Engineer: The target is a MerR HTH family regulatory protein from Parafilimonas: MENKNLVPAMVCCEHYKIELSFIHSLEQYGFIKTVRVDADEFLEEDELQTLEKFIRMHYELDINMQGIEAINFLLERVQNMKNEIAHLRSRLNVYETKSFHDNL

The starting nanobody, numbered sequentially rather than by an antibody scheme, is: QVQLQESGGGLVQPGGSLRLSCAASGSISSIYTMGWYRQAPGKQRELVAAITSGGLSGYADSVKGRFTISRDNAKNTVYLQMNSLKPEDTAVYYCTAIYRGEKELYWGQGTQVTVSS

Here is the predicted structure of the unmutated complex.
Amino acid sequence: MENKNLVPAMVCCEHYKIELSFIHSLEQYGFIKTVRVDADEFLEEDELQTLEKFIRMHYELDINMQGIEAINFLLERVQNMKNEIAHLRSRLNVYETKSFHDNL
Amino acid sequence: QVQLQESGGGLVQPGGSLRLSCAASGSISSIYTMGWYRQAPGKQRELVAAITSGGLSGYADSVKGRFTISRDNAKNTVYLQMNSLKPEDTAVYYCTAIYRGEKELYWGQGTQVTVSS
């Protein structure tokens, strides 16, 4: 199992110019995971892309946590539809390849 | 085996400055995050400043603008420049490290900083 590098939450707050309360809100909603080491909070390095997404929604687009929740729900639906399209395209490619061979 | 050696603590008057150093030995190239904690008598340890191997740093609100953390990755050494010291900065300061891929803090033995007239 791969272990991920840990970045202190205070470093994330300084780098992104965000409040720690925002990270706590994201964690409460289940949108991001934190790791508690001793008495302090850390984020895994691979969570930073996810954090950046929510930062844009909240700080750049002025979307509150309820709006972020709704958007996250819709984004999950879009991802599910993308996966279904990929599966259907894969199945169609099999049929098109098969049809090509059959016409010969 | 990781060992962290702090230096630079001491007694200083209010408004004075100190520079703490912490050198890591052992698996030097593997350290991802280094930082400083402090513990005043009767209080819980608190993270004061931290820095990643990539140079991202952060500070507790109580020390912002007064303390500066820096890191020499070639030497696996972290420094804490403490300016405008106040009596409430009096504490034992601990150097810490987190290795790449680990979720455990490694601790130094601590160095006393006392800010008093």

Analyst: All structures and outcomes here are computed, not measured by experiment.

Engineer: True or false: T33L/S57M/K103L would cost the binder some of its binding to the target.

Analyst: True, the predicted loss is large. In the starting binder, T33 in CDR1 hydrogen-bonds to the backbone of target L6 and rests against P8. K103 in CDR3 lies against target L6 and forms a salt bridge with E44, while S57 in CDR2 is peripheral. Leucine can supply neither polar interaction, which may explain the loss, but the variant has no reliable pose to check.

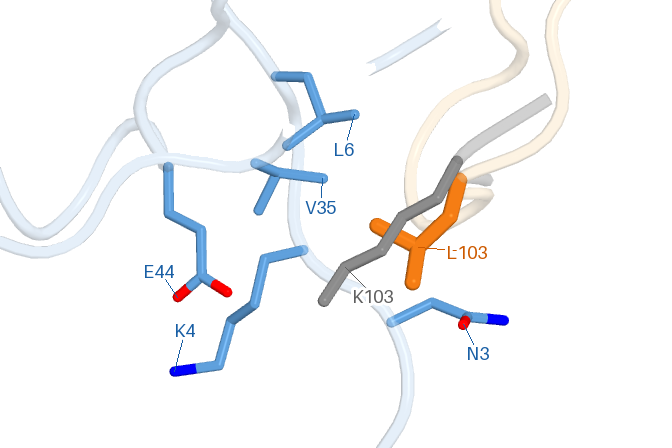
K103L near target L6, V35 and E44, with the old side chain gray, the new one orange and target residues blue. Throughout, dashed lines are the polar contacts of just the one model drawn; the text follows the consensus of the predictions, so the two can differ.

Engineer: Evaluate the effect of Y32I/T33V/I98F on affinity.

Analyst: Predicted affinity falls sharply. Binder Y32 in CDR1 ordinarily covers target N5, L6, V7 and E45, and I98 in CDR3 meets target F42. The variant removes the ring at 32 and the hydroxyl at 33, and enlarges 98. Any of these could hurt, and its placement is too uncertain to show new contacts.

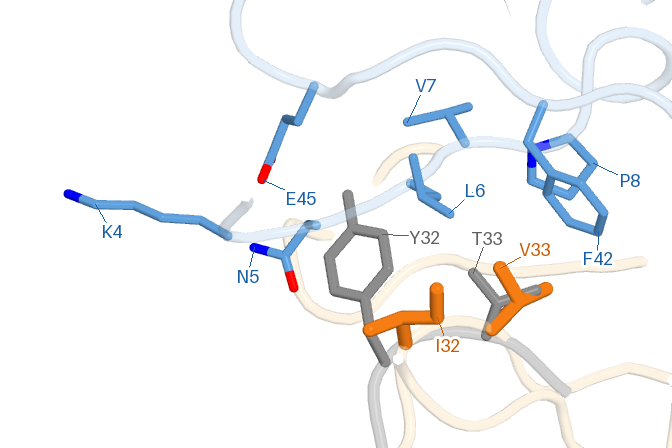
Y32I/T33V beside target N5, L6, V7, P8 and E45.

Engineer: Is binding preserved, improved or reduced following S29F/Y32F/S57A?

Analyst: Greatly reduced, in the prediction. Binder S29 in CDR1 has no lasting target contact, and S57 only grazes target V11 and E14. Phenylalanine at 32 cannot keep the hydrogen bond to target E45, but with three substitutions and no dependable pose, the cause stays open.

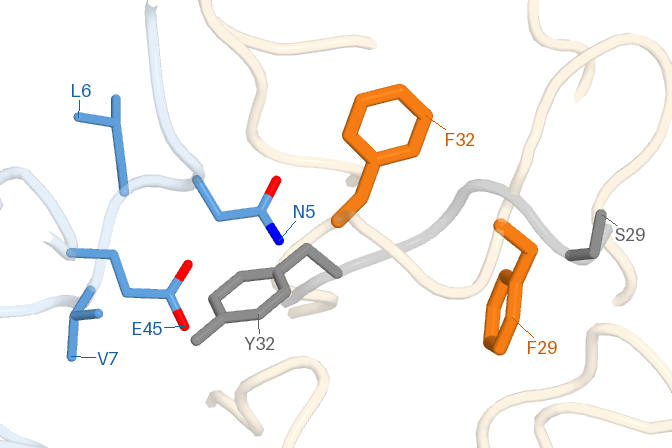
Y32F and S29F, shown with target N5, L6, V7 and E45.

Engineer: True or false: T52I/S57T/E104F would weaken binding.

Analyst: False; predicted binding improves, and this becomes the working design. In CDR2, T52 hardly reaches target V7 and V11, whereas isoleucine settles against both. Binder T57 stays marginal, and F104 in CDR3 brushes target V37, where glutamate had no steady contact. A larger nonpolar side chain meeting two valines is a plausible reason, though its contribution is not isolated.

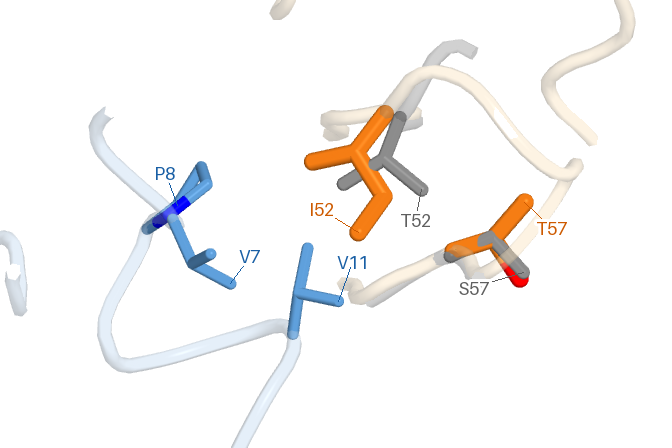
T52I/S57T with target V7, P8 and V11.

Engineer: What does T57H/G58N/G101S do to affinity?

Analyst: Computed affinity drops far below the working design's, and no trustworthy pose emerges. Binder T57 and G58 only skim the target helix around V11 and E14, while G101 in CDR3 makes a backbone hydrogen bond to target N5. Replacing two glycines may crowd the interface or disfavor the backbone shapes they allow.

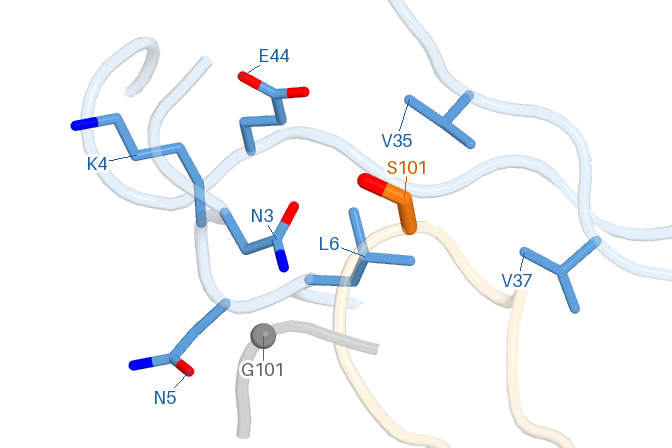
G101S, with the variant laid onto the earlier design's pose, near target N3, K4, N5 and L6.

Engineer: Is binding preserved, improved or reduced with Y32Q/L56H/T57L?

Analyst: Heavily reduced, as modelled. Binder Q32 touches and hydrogen-bonds to target N5, but gives up tyrosine's contacts with L6, V7 and E45. In CDR2, H56 meets target H15 as leucine does, and L57 remains peripheral. Binder L105 gains contact with target D38. Losing the broad ring at 32 looks the likeliest cause.

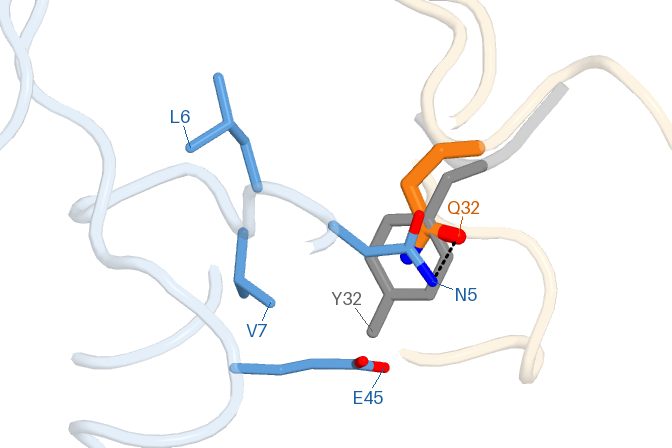
Y32Q among target N5, L6, V7 and E45.

Engineer: True or false: I52L/K103S/F104R would cost some binding.

Analyst: True, and the expected cost is large. Binder L52 still reaches target V7 and V11, and R104 loses only a faint touch on target V37. Serine at 103, however, gives up the salt bridge to target E44 and most of the contact with L6, suggesting it is too short for that site.

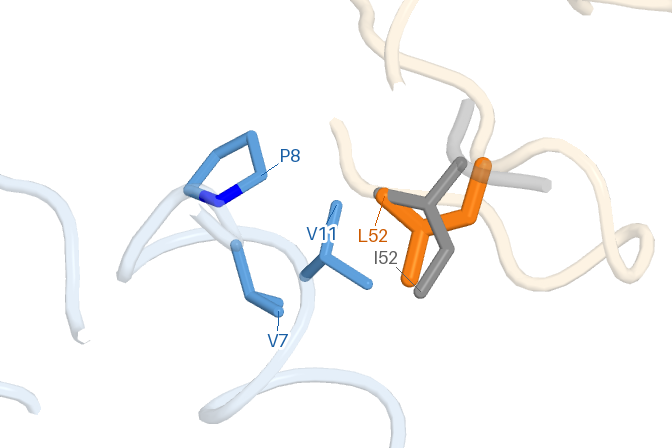
I52L next to target V7, P8 and V11.

Engineer: Evaluate the effect of Y32F alone.

Analyst: There is no discernible effect on predicted affinity, and the working design keeps tyrosine. Phenylalanine loses the hydrogen bond to target E45 but still lies against N5, L6, V7 and E45. The ring therefore seems to matter more than its hydroxyl, and Y32F alone does not account for the loss with S29F/Y32F/S57A.

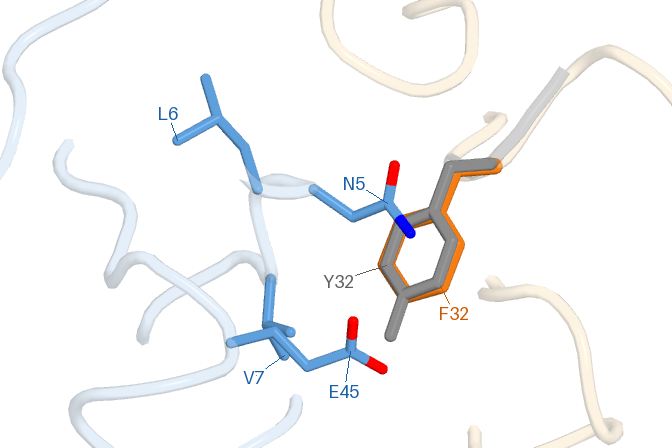
Y32F with target N5, L6, V7 and E45.

Engineer: Is binding preserved, improved or reduced following K103Y?

Analyst: Improved, by prediction, and Y103 joins the working design. Lysine offers contact with target L6 and a salt bridge to E44. Tyrosine spreads across target N3, L6, V35 and E44, with hydrogen bonds to E44 and the K4 backbone. A broad ring with a polar tip apparently suits this mixed surface well enough to outweigh the lost charge pair.

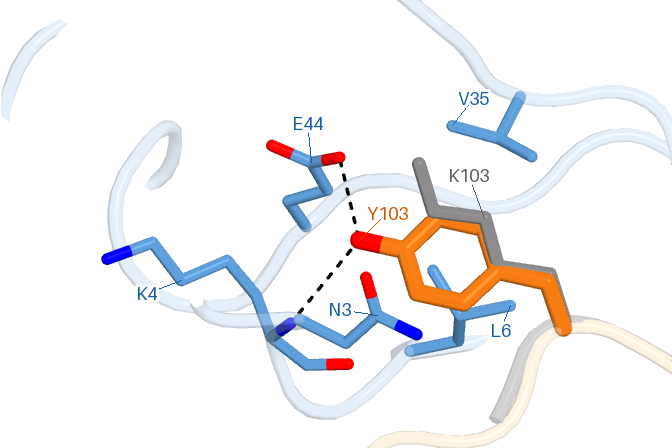
K103Y among target N3, K4, L6, V35 and E44.

Engineer: True or false: L56E/Y103R/F104P would lose binding.

Analyst: True, predicted binding falls steeply, and the complex cannot be modelled with confidence. The variant replaces the leucine beside target H15, the tyrosine spanning target N3, L6, V35 and E44, and the phenylalanine near target V37. Arginine could in principle pair with E44, but it lacks the ring, and the adjacent proline may distort CDR3.

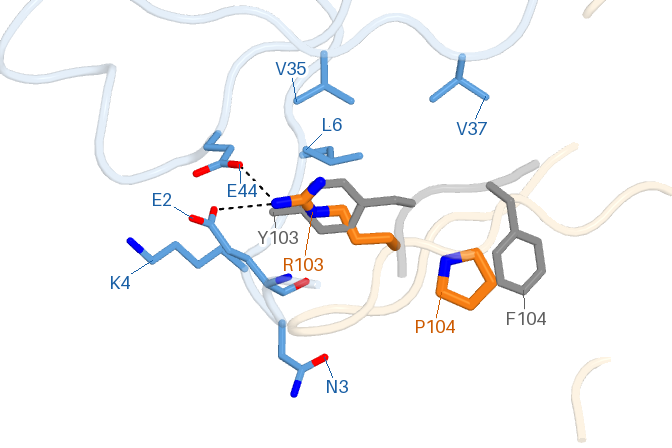
Y103R/F104P near target N3, L6, V35, V37 and E44.

Engineer: How does Y32H/Y59F/Y103H affect affinity?

Analyst: Modelled affinity decreases. Binder H32 hydrogen-bonds to the target L6 backbone, but its packing shrinks to N5. H103 keeps much of tyrosine's footprint, yet loses target V35 and the hydrogen bond to E44. Binder G101 also loses its bond to target N3, while position 59 in CDR2 grazes target M10 either way. The smaller rings probably cover these patches less well.

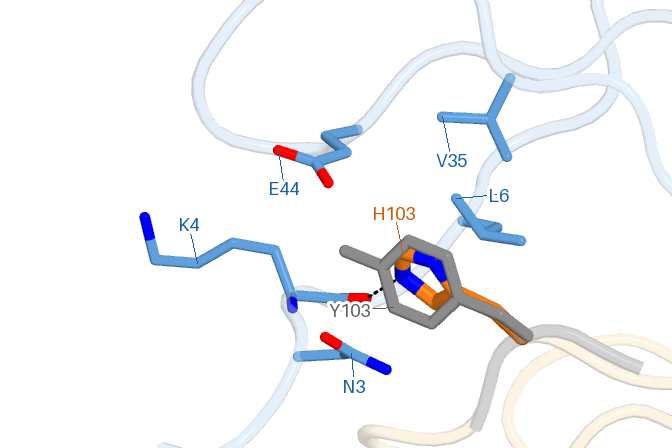
Y103H beside target N3, K4, L6, V35 and E44.

Engineer: Is binding preserved, improved or reduced after I52T/T57S/Y103K?

Analyst: Reduced, according to the prediction. All three restore starting residues. Binder T52 loosens the contact with target V7, and S57 remains marginal. K103 regains the salt bridge to target E44 but loses N3, V35 and the K4 backbone bond. This agrees with the earlier gains, without separating the positions.

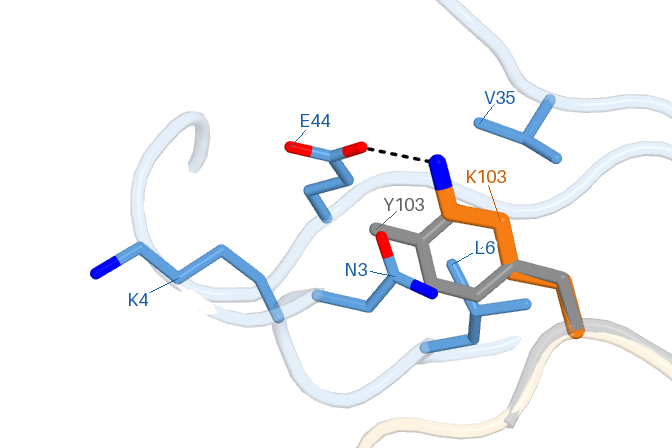
Y103K with target N3, K4, L6, V35 and E44.

Engineer: True or false: I52L/Y59I/G101Q would give up some binding.

Analyst: True, with a large computed loss. Binder L52 contacts target V7 and V11, and I59 still only skims M10. Q101 rests against target N3 and keeps the backbone bond to N5, but the one to N3 disappears, as does binder Y32's packing against target E45. A side chain at 101 may shift the loop, although I52L could also contribute.

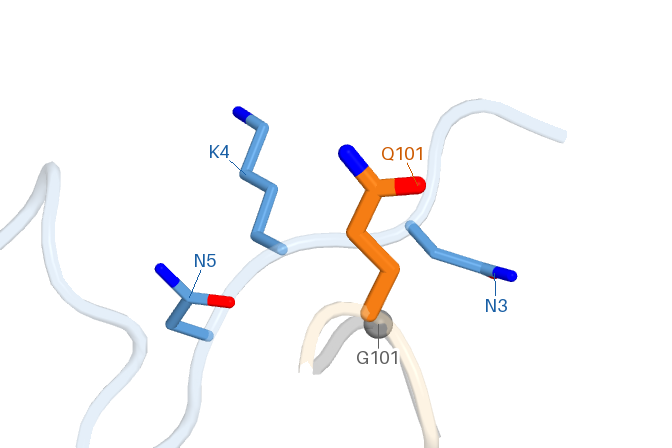
G101Q beside target N3, K4 and N5.

Engineer: Evaluate Y32F now that the binder carries Y103.

Analyst: Predicted affinity is essentially unchanged, so the working design stays as it is. Again the ring keeps its contacts with target N5, L6, V7 and E45, and the hydrogen bond to E45 appears dispensable.

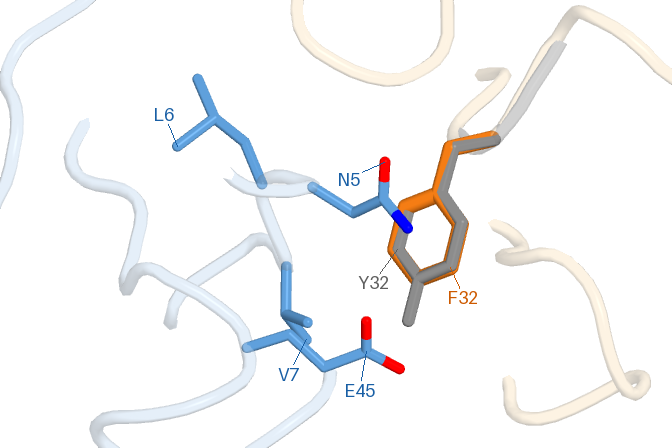
Y32F near target N5, L6, V7 and E45.

Engineer: Is binding preserved, improved or reduced following Y32F/G54S/L105N?

Analyst: Improved in the model, and all three enter the working design. Binder F32 keeps the ring contacts, and position 54 in CDR2 has no steady contact before or after. In CDR3, N105 trades leucine's packing against target V37 and D38 for a hydrogen bond to D38. Framework L47 and W107 also gain contact with target D40 and D38, respectively. A better fit along this acidic stretch may explain the gain, but no single substitution can be credited.

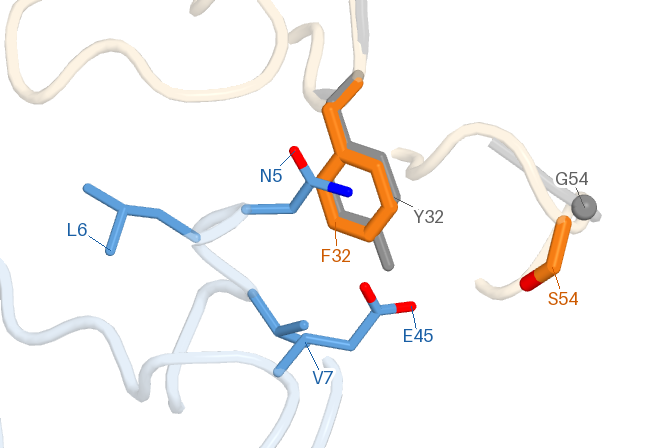
Y32F/G54S, shown with target N5, L6, V7 and E45.

Engineer: True or false: R100Y would cost the binder some binding.

Analyst: True, much of the predicted binding is lost. R100 in CDR3 leans on target N5, whereas tyrosine finds no stable partner. Elsewhere, framework Y37 loses its hydrogen bond and packing with target D40, and binder A50 loses target M10. This suggests that one loop substitution changes how the whole binder sits.

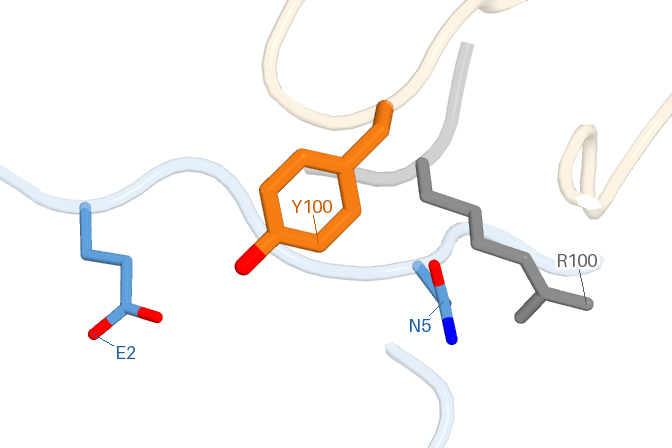
R100Y with target E2 and N5.

Engineer: Evaluate the effect of Y59V/F104V/N105M on affinity.

Analyst: Expected affinity stays about level, and the variant is not carried forward. The valines graze target M10 and V37, as the rings do. Binder M105 exchanges the hydrogen bond to target D38 for nonpolar contact with V37 and F42. Binder Y103 adds packing against target K4, while L47 loses target D40 and A50 loses target M10. The gains and losses may simply cancel.

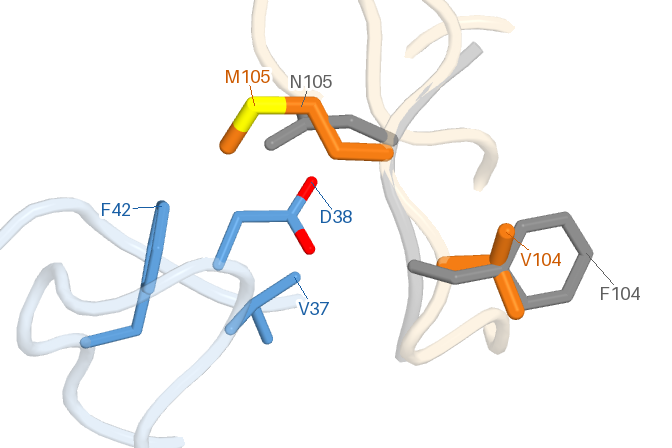
N105M and F104V near target V37, D38 and F42.

Engineer: Is binding preserved, improved or reduced following G101L?

Analyst: Sharply reduced, in the prediction. Glycine's backbone bonds to target N3 and N5 give way to a faint touch on N3. Binder Y103 loses target N3 and the K4 backbone bond, and I52 loses target V11. New contacts, a salt bridge from binder R45 to target D38 and binder R100 against target K4, do not compensate. Glycine probably permits a close approach that leucine prevents.

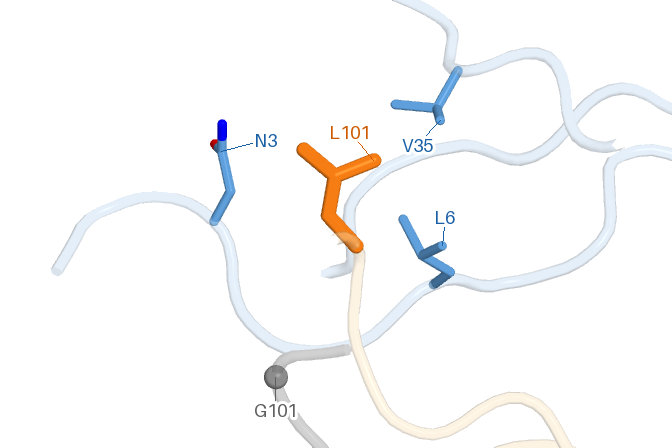
G101L, with the old binder laid onto the new pose, near target N3, L6 and V35.

Engineer: Which design comes out best overall?

Analyst: The one carrying Y32F/T52I/G54S/S57T/K103Y/E104F/L105N. It is predicted to bind far better than the start, with a confidently modelled interface. Its sequence is: QVQLQESGGGLVQPGGSLRLSCAASGSISSIFTMGWYRQAPGKQRELVAAIISSGLTGYADSVKGRFTISRDNAKNTVYLQMNSLKPEDTAVYYCTAIYRGEYFNYWGQGTQVTVSS

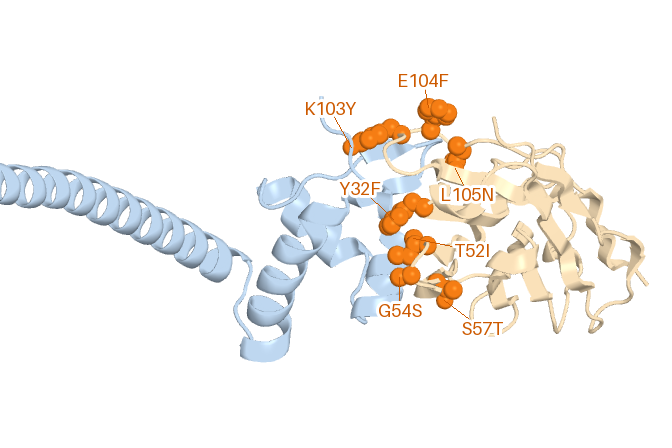
The whole final complex, with the target pale blue, the binder pale orange and side chains that differ from the start as orange spheres.

Engineer: What does this target want from a binder?

Analyst: The predictions favor close coverage of the target stretch from N3 to P8. On the binder, that means phenylalanine or tyrosine at 32, arginine at 100, glycine at 101 for backbone hydrogen bonds, and tyrosine at 103, which also reaches target V35 and E44. Threonine at 33 for the target L6 backbone and isoleucine at 52 for target V7 and V11 also seem favored, though neither is varied alone.

Around that core, binder A50, L56 and I98 supply nonpolar contacts, while framework Y37 and W107 hydrogen-bond to target D40 and D38. Binder position 105 appears to accept either a polar partner for target D38 or a nonpolar one for V37 and F42.

The predictions argue most directly against bulk at 101 and tyrosine at 100. With less certainty, because other substitutions accompany them, they also disfavor trading the large rings at 32 and 103 for smaller or nonaromatic side chains, even ones that can offer a hydrogen bond.